The target is a RusA family crossover junction endodeoxyribonuclease from Bifidobacterium.

Target sequence: MNSIEFDVIGEPAPKGSYNAVTNRRTGKTAFIPNNKREMPWRQNVEHAATKAWHDRTGNPTMPRLDGPLTFNAVFYLTRPKTVKRALPTAKNDLDKIIRSTWDALTQSGLIADDGRIWQIGHASKRYADSQHKHGAHITIQWDRPQDHEKEQQP

Starting minibinder sequence: SKEIKFKVFMIFYLALVSLHEEGQKLQKAPKTKKNEEALEEVYEAIDILKDARNEYQDKAEEIEEKEKQ

Co-folded model of the target and the binder:
Amino acid sequence: MNSIEFDVIGEPAPKGSYNAVTNRRTGKTAFIPNNKREMPWRQNVEHAATKAWHDRTGNPTMPRLDGPLTFNAVFYLTRPKTVKRALPTAKNDLDKIIRSTWDALTQSGLIADDGRIWQIGHASKRYADSQHKHGAHITIQWDRPQDHEKEQQP
Amino acid sequence: SKEIKFKVFMIFYLALVSLHEEGQKLQKAPKTKKNEEALEEVYEAIDILKDARNEYQDKAEEIEEKEKQ
Repeated sequence: MNSIEFDVIGEPAPKGSYNAVTNRRTGKTAFIPNNKREMPWRQNVEHAATKAWHDRTGNPTMPRLDGPLTFNAVFYLTRPKTVKRALPTAKNDLDKIIRSTWDALTQSGLIADDGRIWQIGHASKRYADSQHKHGAHITIQWDRPQDHEKEQQP
Repeated sequence: SKEIKFKVFMIFYLALVSLHEEGQKLQKAPKTKKNEEALEEVYEAIDILKDARNEYQDKAEEIEEKEKQ
């Protein structure tokens, strides 16, 4: 079976812009995100992806899956107290949540590059509830053996 | 050797897990200036360690490719 499936805990957050800030003492420039929620989300995705691979394989070396890849996700957003509608149709755009998630998957080393994703099978955002706390359920699928499996062959 | 590489990657993995757990504690802590600065420091440490792991993996793969030639 050519897939990996895992849950991410935490509030999904969109890709945000960065401000350039120069340290006057050192002269070095740092990039500070405008959306302070993005970095916690990306770290939670990176951690979950790393843990899922290690749990499945016992291998602490990330596979850098080079595809072709299919991405699937359901994101669970916290319902604001005043919102009664069934589906989250207000702010945080689904595509921007996917963008930050793909960046984190790449940085974790689970996938080699987001350009290797040729298909989104399904992607949706929903409100979290008692059965699905805020977070995401992510599945990555591939059709052919990856380089990590080649290293196990004679 | 492959045994040494496995041990090095295990050290990276365990260190990153530990730092992530510290970050999660800080995310739940009261949002004081002290705690927010501590959280940013943890994220910086994670980025540094992750970059080192990725660089080590790149070098290990380059050496392996040359030995096959």

Every structure and outcome here is a computer prediction, with nothing measured in the lab.

The first variant makes the binder edit F6E, and it ranks lower than the starting design. F6, in the binder's first helix, rests against P60 in a target loop, whereas glutamate only grazes it. A proline ring offers a nonpolar surface, which probably suits a charged side chain poorly. The starting design remains the template, the best design so far and the base for each new edit.

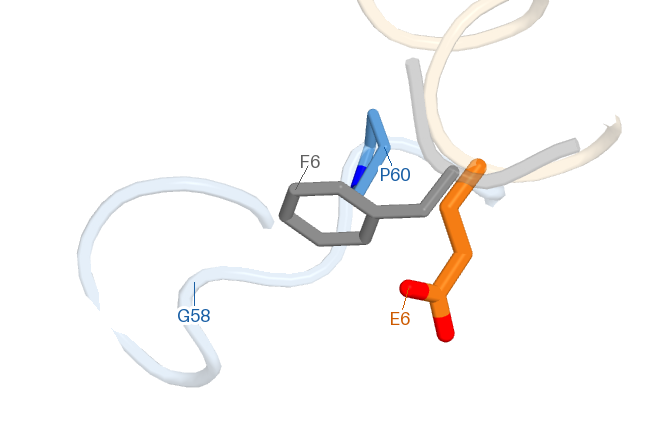
F6E beside target G58 and P60, with the old side chain gray, the new one orange and target residues blue. These views use one predicted model apiece and draw its polar contacts as dashes; the text follows the consensus of the predictions, so the two can differ.

With F6M and M10E together, predicted affinity rises sharply. Both positions still lean on target P60, and E10 adds a hydrogen bond to target H54. Elsewhere, binder Q27 gains a hydrogen bond to target N44, while binder Q57 loses contact with target T61. The bond to H54 is a plausible cause, though this variant alone cannot separate the edits. Both enter the template.

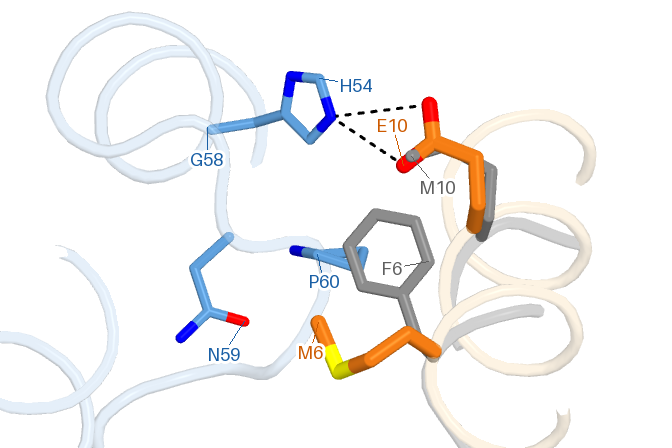
M10E and F6M with target H54, G58, N59 and P60.

Pairing V17L with Y43W sends computed binding far down. Leucine touches target H47 as valine did, and tryptophan keeps the tyrosine's contacts with target M39 and Q43 while adding P40. These contacts do not explain the drop, and neither edit is kept.

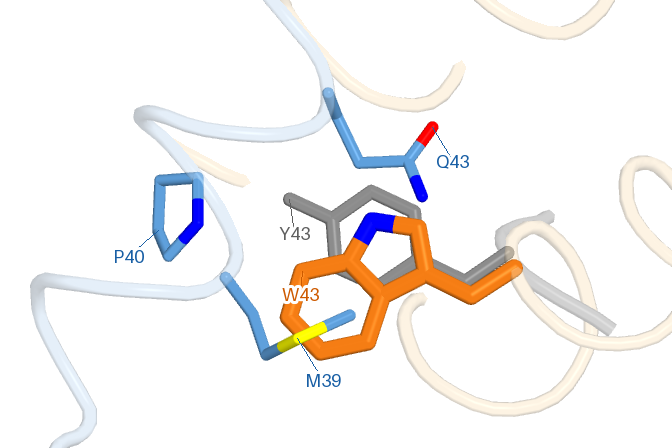
Y43W beside target M39, P40 and Q43.

M6F restores the original phenylalanine and scores about level with the template. Either side chain lies against target P60, so the site seems to accept both hydrophobic shapes. Because this variant differs from the start only by M10E, it also traces the earlier gain to that edit. The template keeps M6.

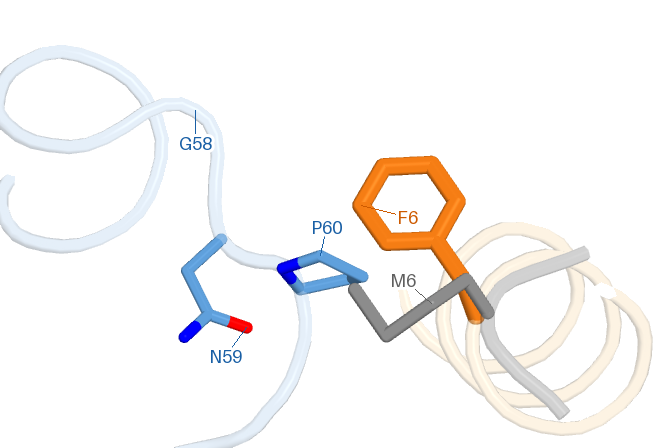
M6F near target G58, N59 and P60.

The variant carrying V17T and E61N ranks far lower. Threonine makes little of valine's contact with target H47, and neutral asparagine gives up the salt bridge from binder E61 to target R64. Binder R53 also loses its hydrogen bond to the backbone of target S108. Any of these losses could contribute, so neither edit can be blamed alone.

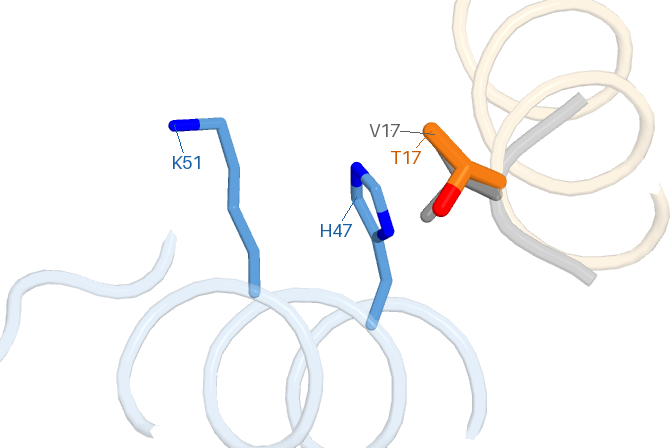
V17T with target H47 and K51.

Changing the same positions with V17G and E61Y also makes predicted affinity fall steeply. Glycine has no side chain to lay against target H47, and it tends to destabilize helices. Tyrosine trades the salt bridge with target R64 for packing and a hydrogen bond with target Q152. New contacts elsewhere, including a salt bridge from binder E36 to target K36, apparently do not compensate, and the template stands.

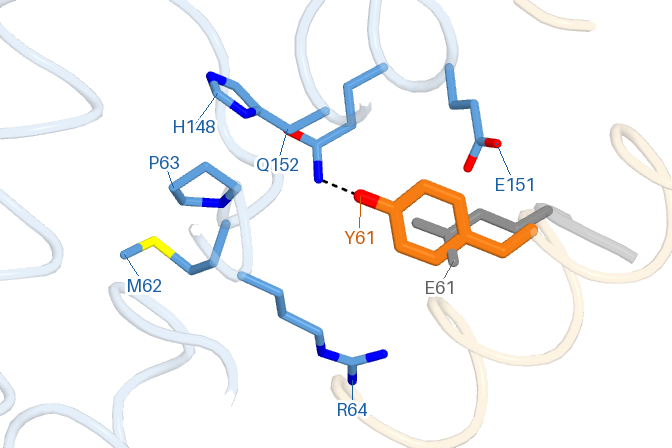
E61Y among target residues including R64, E151 and Q152.

Next comes H20W, and computed binding goes up. The histidine lay against target Q43 and H47 and hydrogen-bonded to the Q43 backbone. Tryptophan also bonds to Q43, but its larger ring system spreads across Q43, E46, H47 and T50, and this wider cover of the target helix probably helps. Nearby, binder Q24 switches its hydrogen bond from target N44 to H47, and binder V17 loses its packing against that histidine. W20 is carried forward.

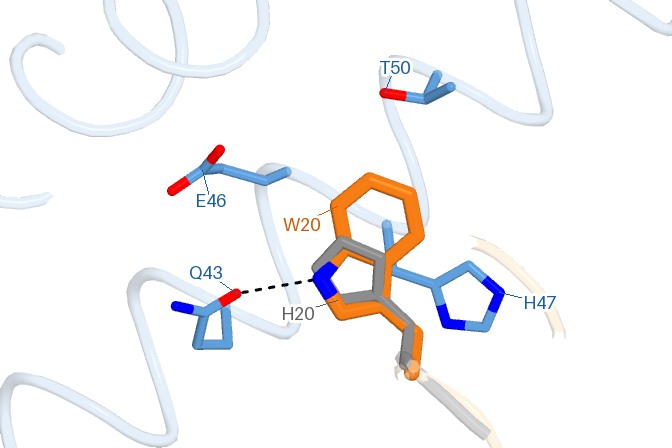
H20W against target Q43, E46, H47 and T50.

K34E leaves predicted affinity essentially unchanged. Neither lysine nor glutamate at this position in the binder's second helix keeps a steady hold on the target, which may be why even a charge reversal is tolerated. The template retains K34.

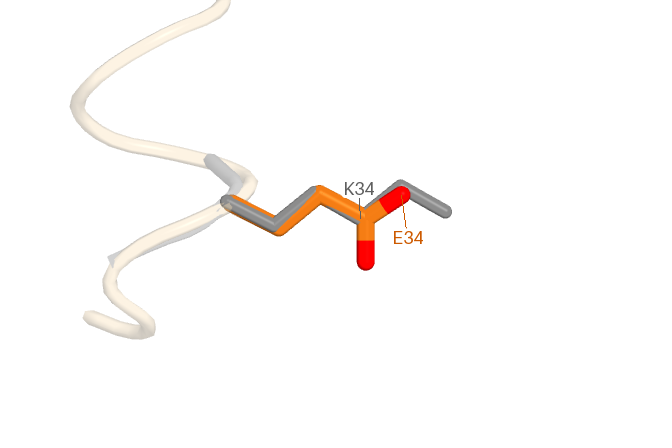
K34E, with no target residue close enough to be drawn.

Combining F9I and E10I gives a variant that scores below the template. Binder F9 spanned target P60 and T61, but its replacement reaches only P60. Isoleucine at position 10 still touches P60, yet its side chain cannot hydrogen-bond to target H54. This agrees with the earlier benefit of glutamate there, although the smaller side chain at position 9 may share the blame.

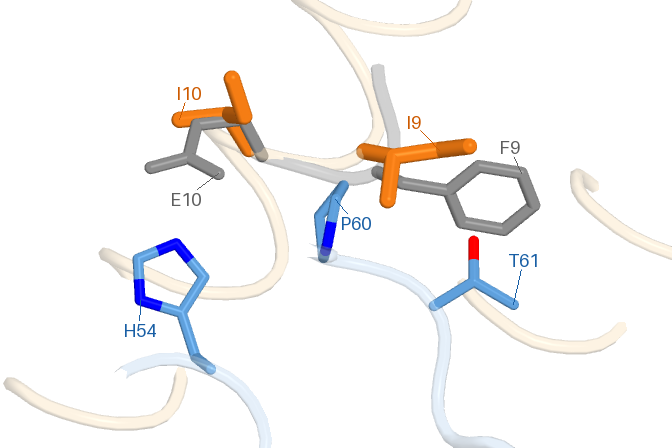
F9I and E10I with target H54, P60 and T61.

After V8T, the design ranks about the same. Position 8 in the binder's first helix has no lasting target contact before or after, so a polar group of similar size seems to matter little. The edit is not adopted.

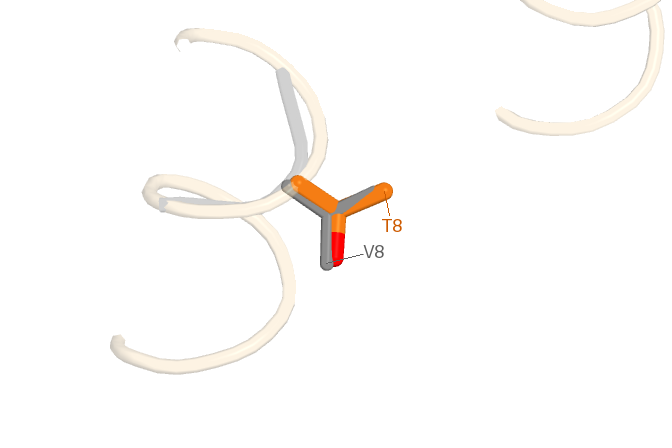
V8T, with the old binder laid onto the new pose and no target residue near enough to be drawn.

Y13S brings a large fall in predicted affinity. The tyrosine lay across target T50 and H54, whereas the much smaller serine instead hydrogen-bonds to the backbone of target P60. Binder E10 also loses its bond to H54. One reading is that the ring both covers the target helix and holds H54 in place for E10.

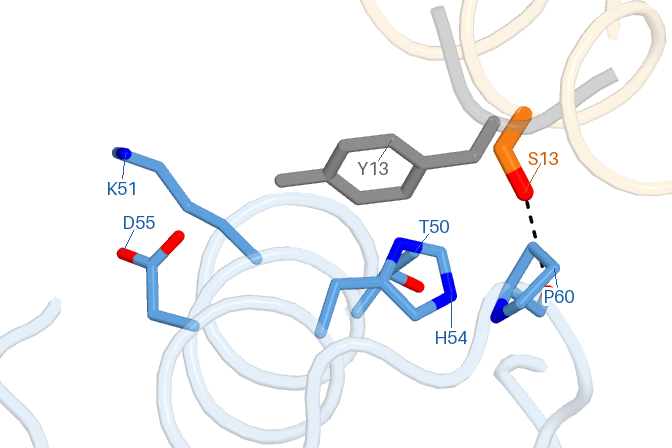
Y13S near target T50, H54 and P60.

A variant with F9E and Y13K scores far below the template. E9 retains the contacts with target P60 and T61, while K13 keeps those with target T50 and H54, adds P60 and hydrogen-bonds to H54. However, the bond from binder E10 to H54 disappears again, and binder Q57 moves its hydrogen bond from the target's M62 backbone to R64. Flexible charged chains may be poor substitutes for aromatic rings here, though the two effects cannot be separated.

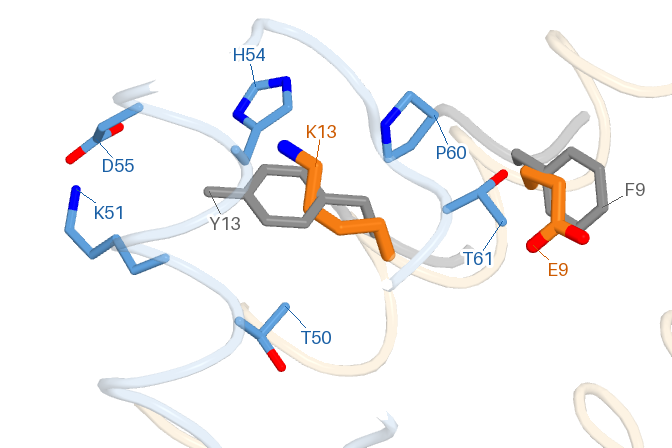
Y13K and F9E with target T50, H54, P60 and T61.

With W20L, computed binding goes down sharply. Leucine still meets target Q43, E46 and H47, but it misses T50 and loses the hydrogen bond to Q43. Binder Q24 regains its bond to target N44 without rescuing the variant. Hydrophobic character alone appears insufficient at position 20, where tryptophan supplies both a broad face and a hydrogen-bond donor.

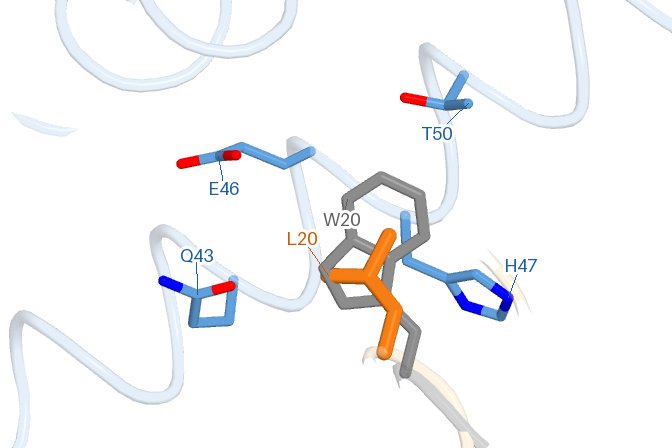
W20L beside target Q43, E46, H47 and T50.

The single edit Y13E ranks far lower than the template. Glutamate preserves the tyrosine's contacts with target T50 and H54, reaches P60 and forms its own hydrogen bond to H54, while binder E10 loses that partner. Serine, lysine and glutamate at position 13 all come with this same loss, which suggests that a new polar contact cannot replace the joint hold of Y13 and E10.

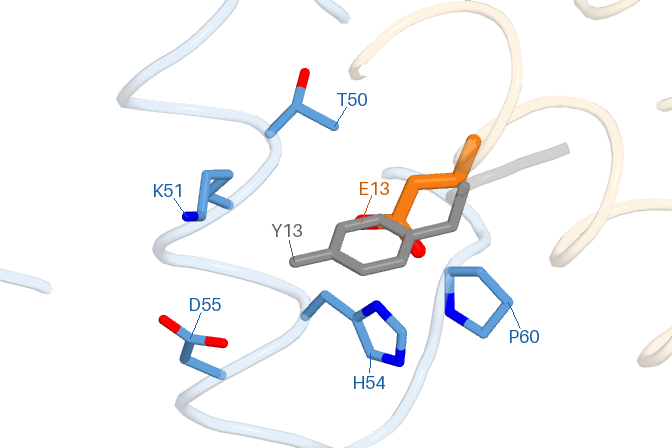
Y13E among target T50, K51, H54, D55 and P60.

When Y43W is paired with R53Y, predicted affinity falls a long way. In the template, Y43 sits against target M39, P40 and Q43, and R53 hydrogen-bonds to the backbone of target S108. The variant cannot be placed reliably on the target, so its new contacts are unknown. Both variants containing Y43W fare badly, but neither tests it alone.

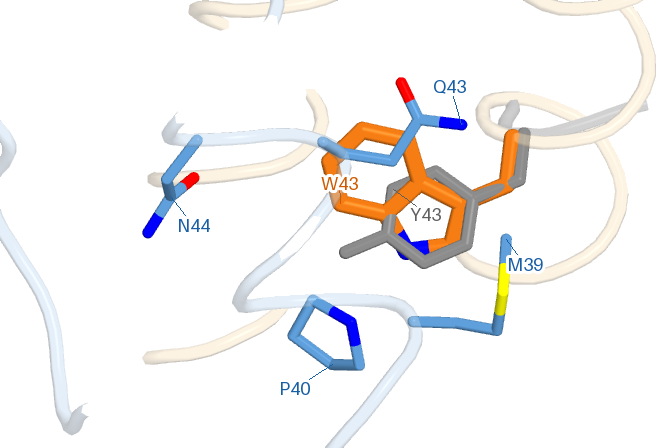
Y43W near target M39, P40, Q43 and N44, with the variant laid onto the earlier design's pose.

W20Y together with I46Q scores below the template. Tyrosine stays against target Q43, E46 and H47, but it hydrogen-bonds to E46 instead of Q43 and no longer covers T50. Binder I46 only brushed target Q43, whereas glutamine packs against it and forms a hydrogen bond. Binder Y43 also loses touch with target P40. As with leucine at position 20, the missing T50 contact may matter, though the second edit leaves this uncertain. Neither edit is kept.

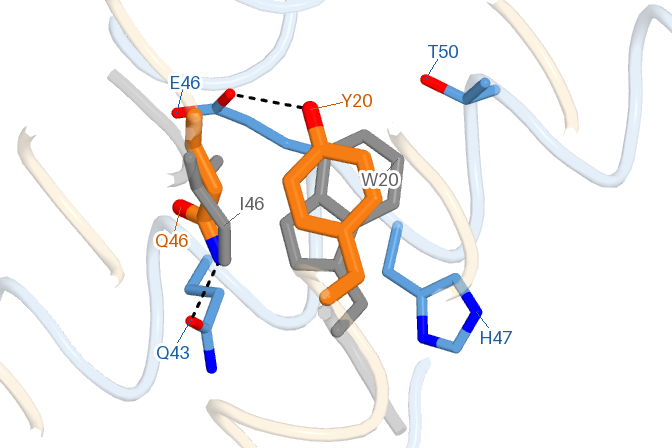
W20Y and I46Q with target Q43, E46, H47 and T50.

The best design overall carries F6M, M10E and H20W. It ranks far higher than the start, and its interface is predicted with confidence.

Final sequence: SKEIKMKVFEIFYLALVSLWEEGQKLQKAPKTKKNEEALEEVYEAIDILKDARNEYQDKAEEIEEKEKQ

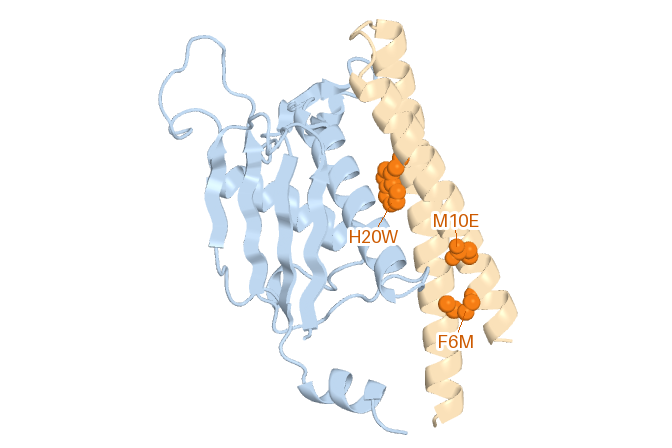
The whole final complex, with the target pale blue, the binder pale orange and the side chains that differ from the start as orange spheres.

Against this target, the predictions favor a binder that covers the target helix from Q43 to H54 with aromatic rings and well-placed hydrogen bonds. The clearest preferences lie in the binder's first helix: tryptophan at 20 to span target Q43, E46, H47 and T50, tyrosine at 13 against target T50 and H54, and glutamate at 10 to bond with H54. Beside target P60, binder position 6 does about equally well with methionine or phenylalanine. Binder F9 also seems worth keeping there, though it is changed only alongside other edits.

The binder's second helix supplies Y43 against target M39, P40 and Q43, salt bridges from K50 to target E46 and from D58 and E61 to target R64, and hydrogen bonds from R53 and Q57 to the target backbone. Their individual contributions remain untested, but every paired edit involving binder V17, Y43, R53 or E61 ranks far lower. Binder positions 8 and 34, which lack steady target contacts, tolerate the edits tried. The predictions argue against glutamate at binder position 6, a smaller side chain at 20, and small or charged replacements at 13, even when they offer a new hydrogen bond.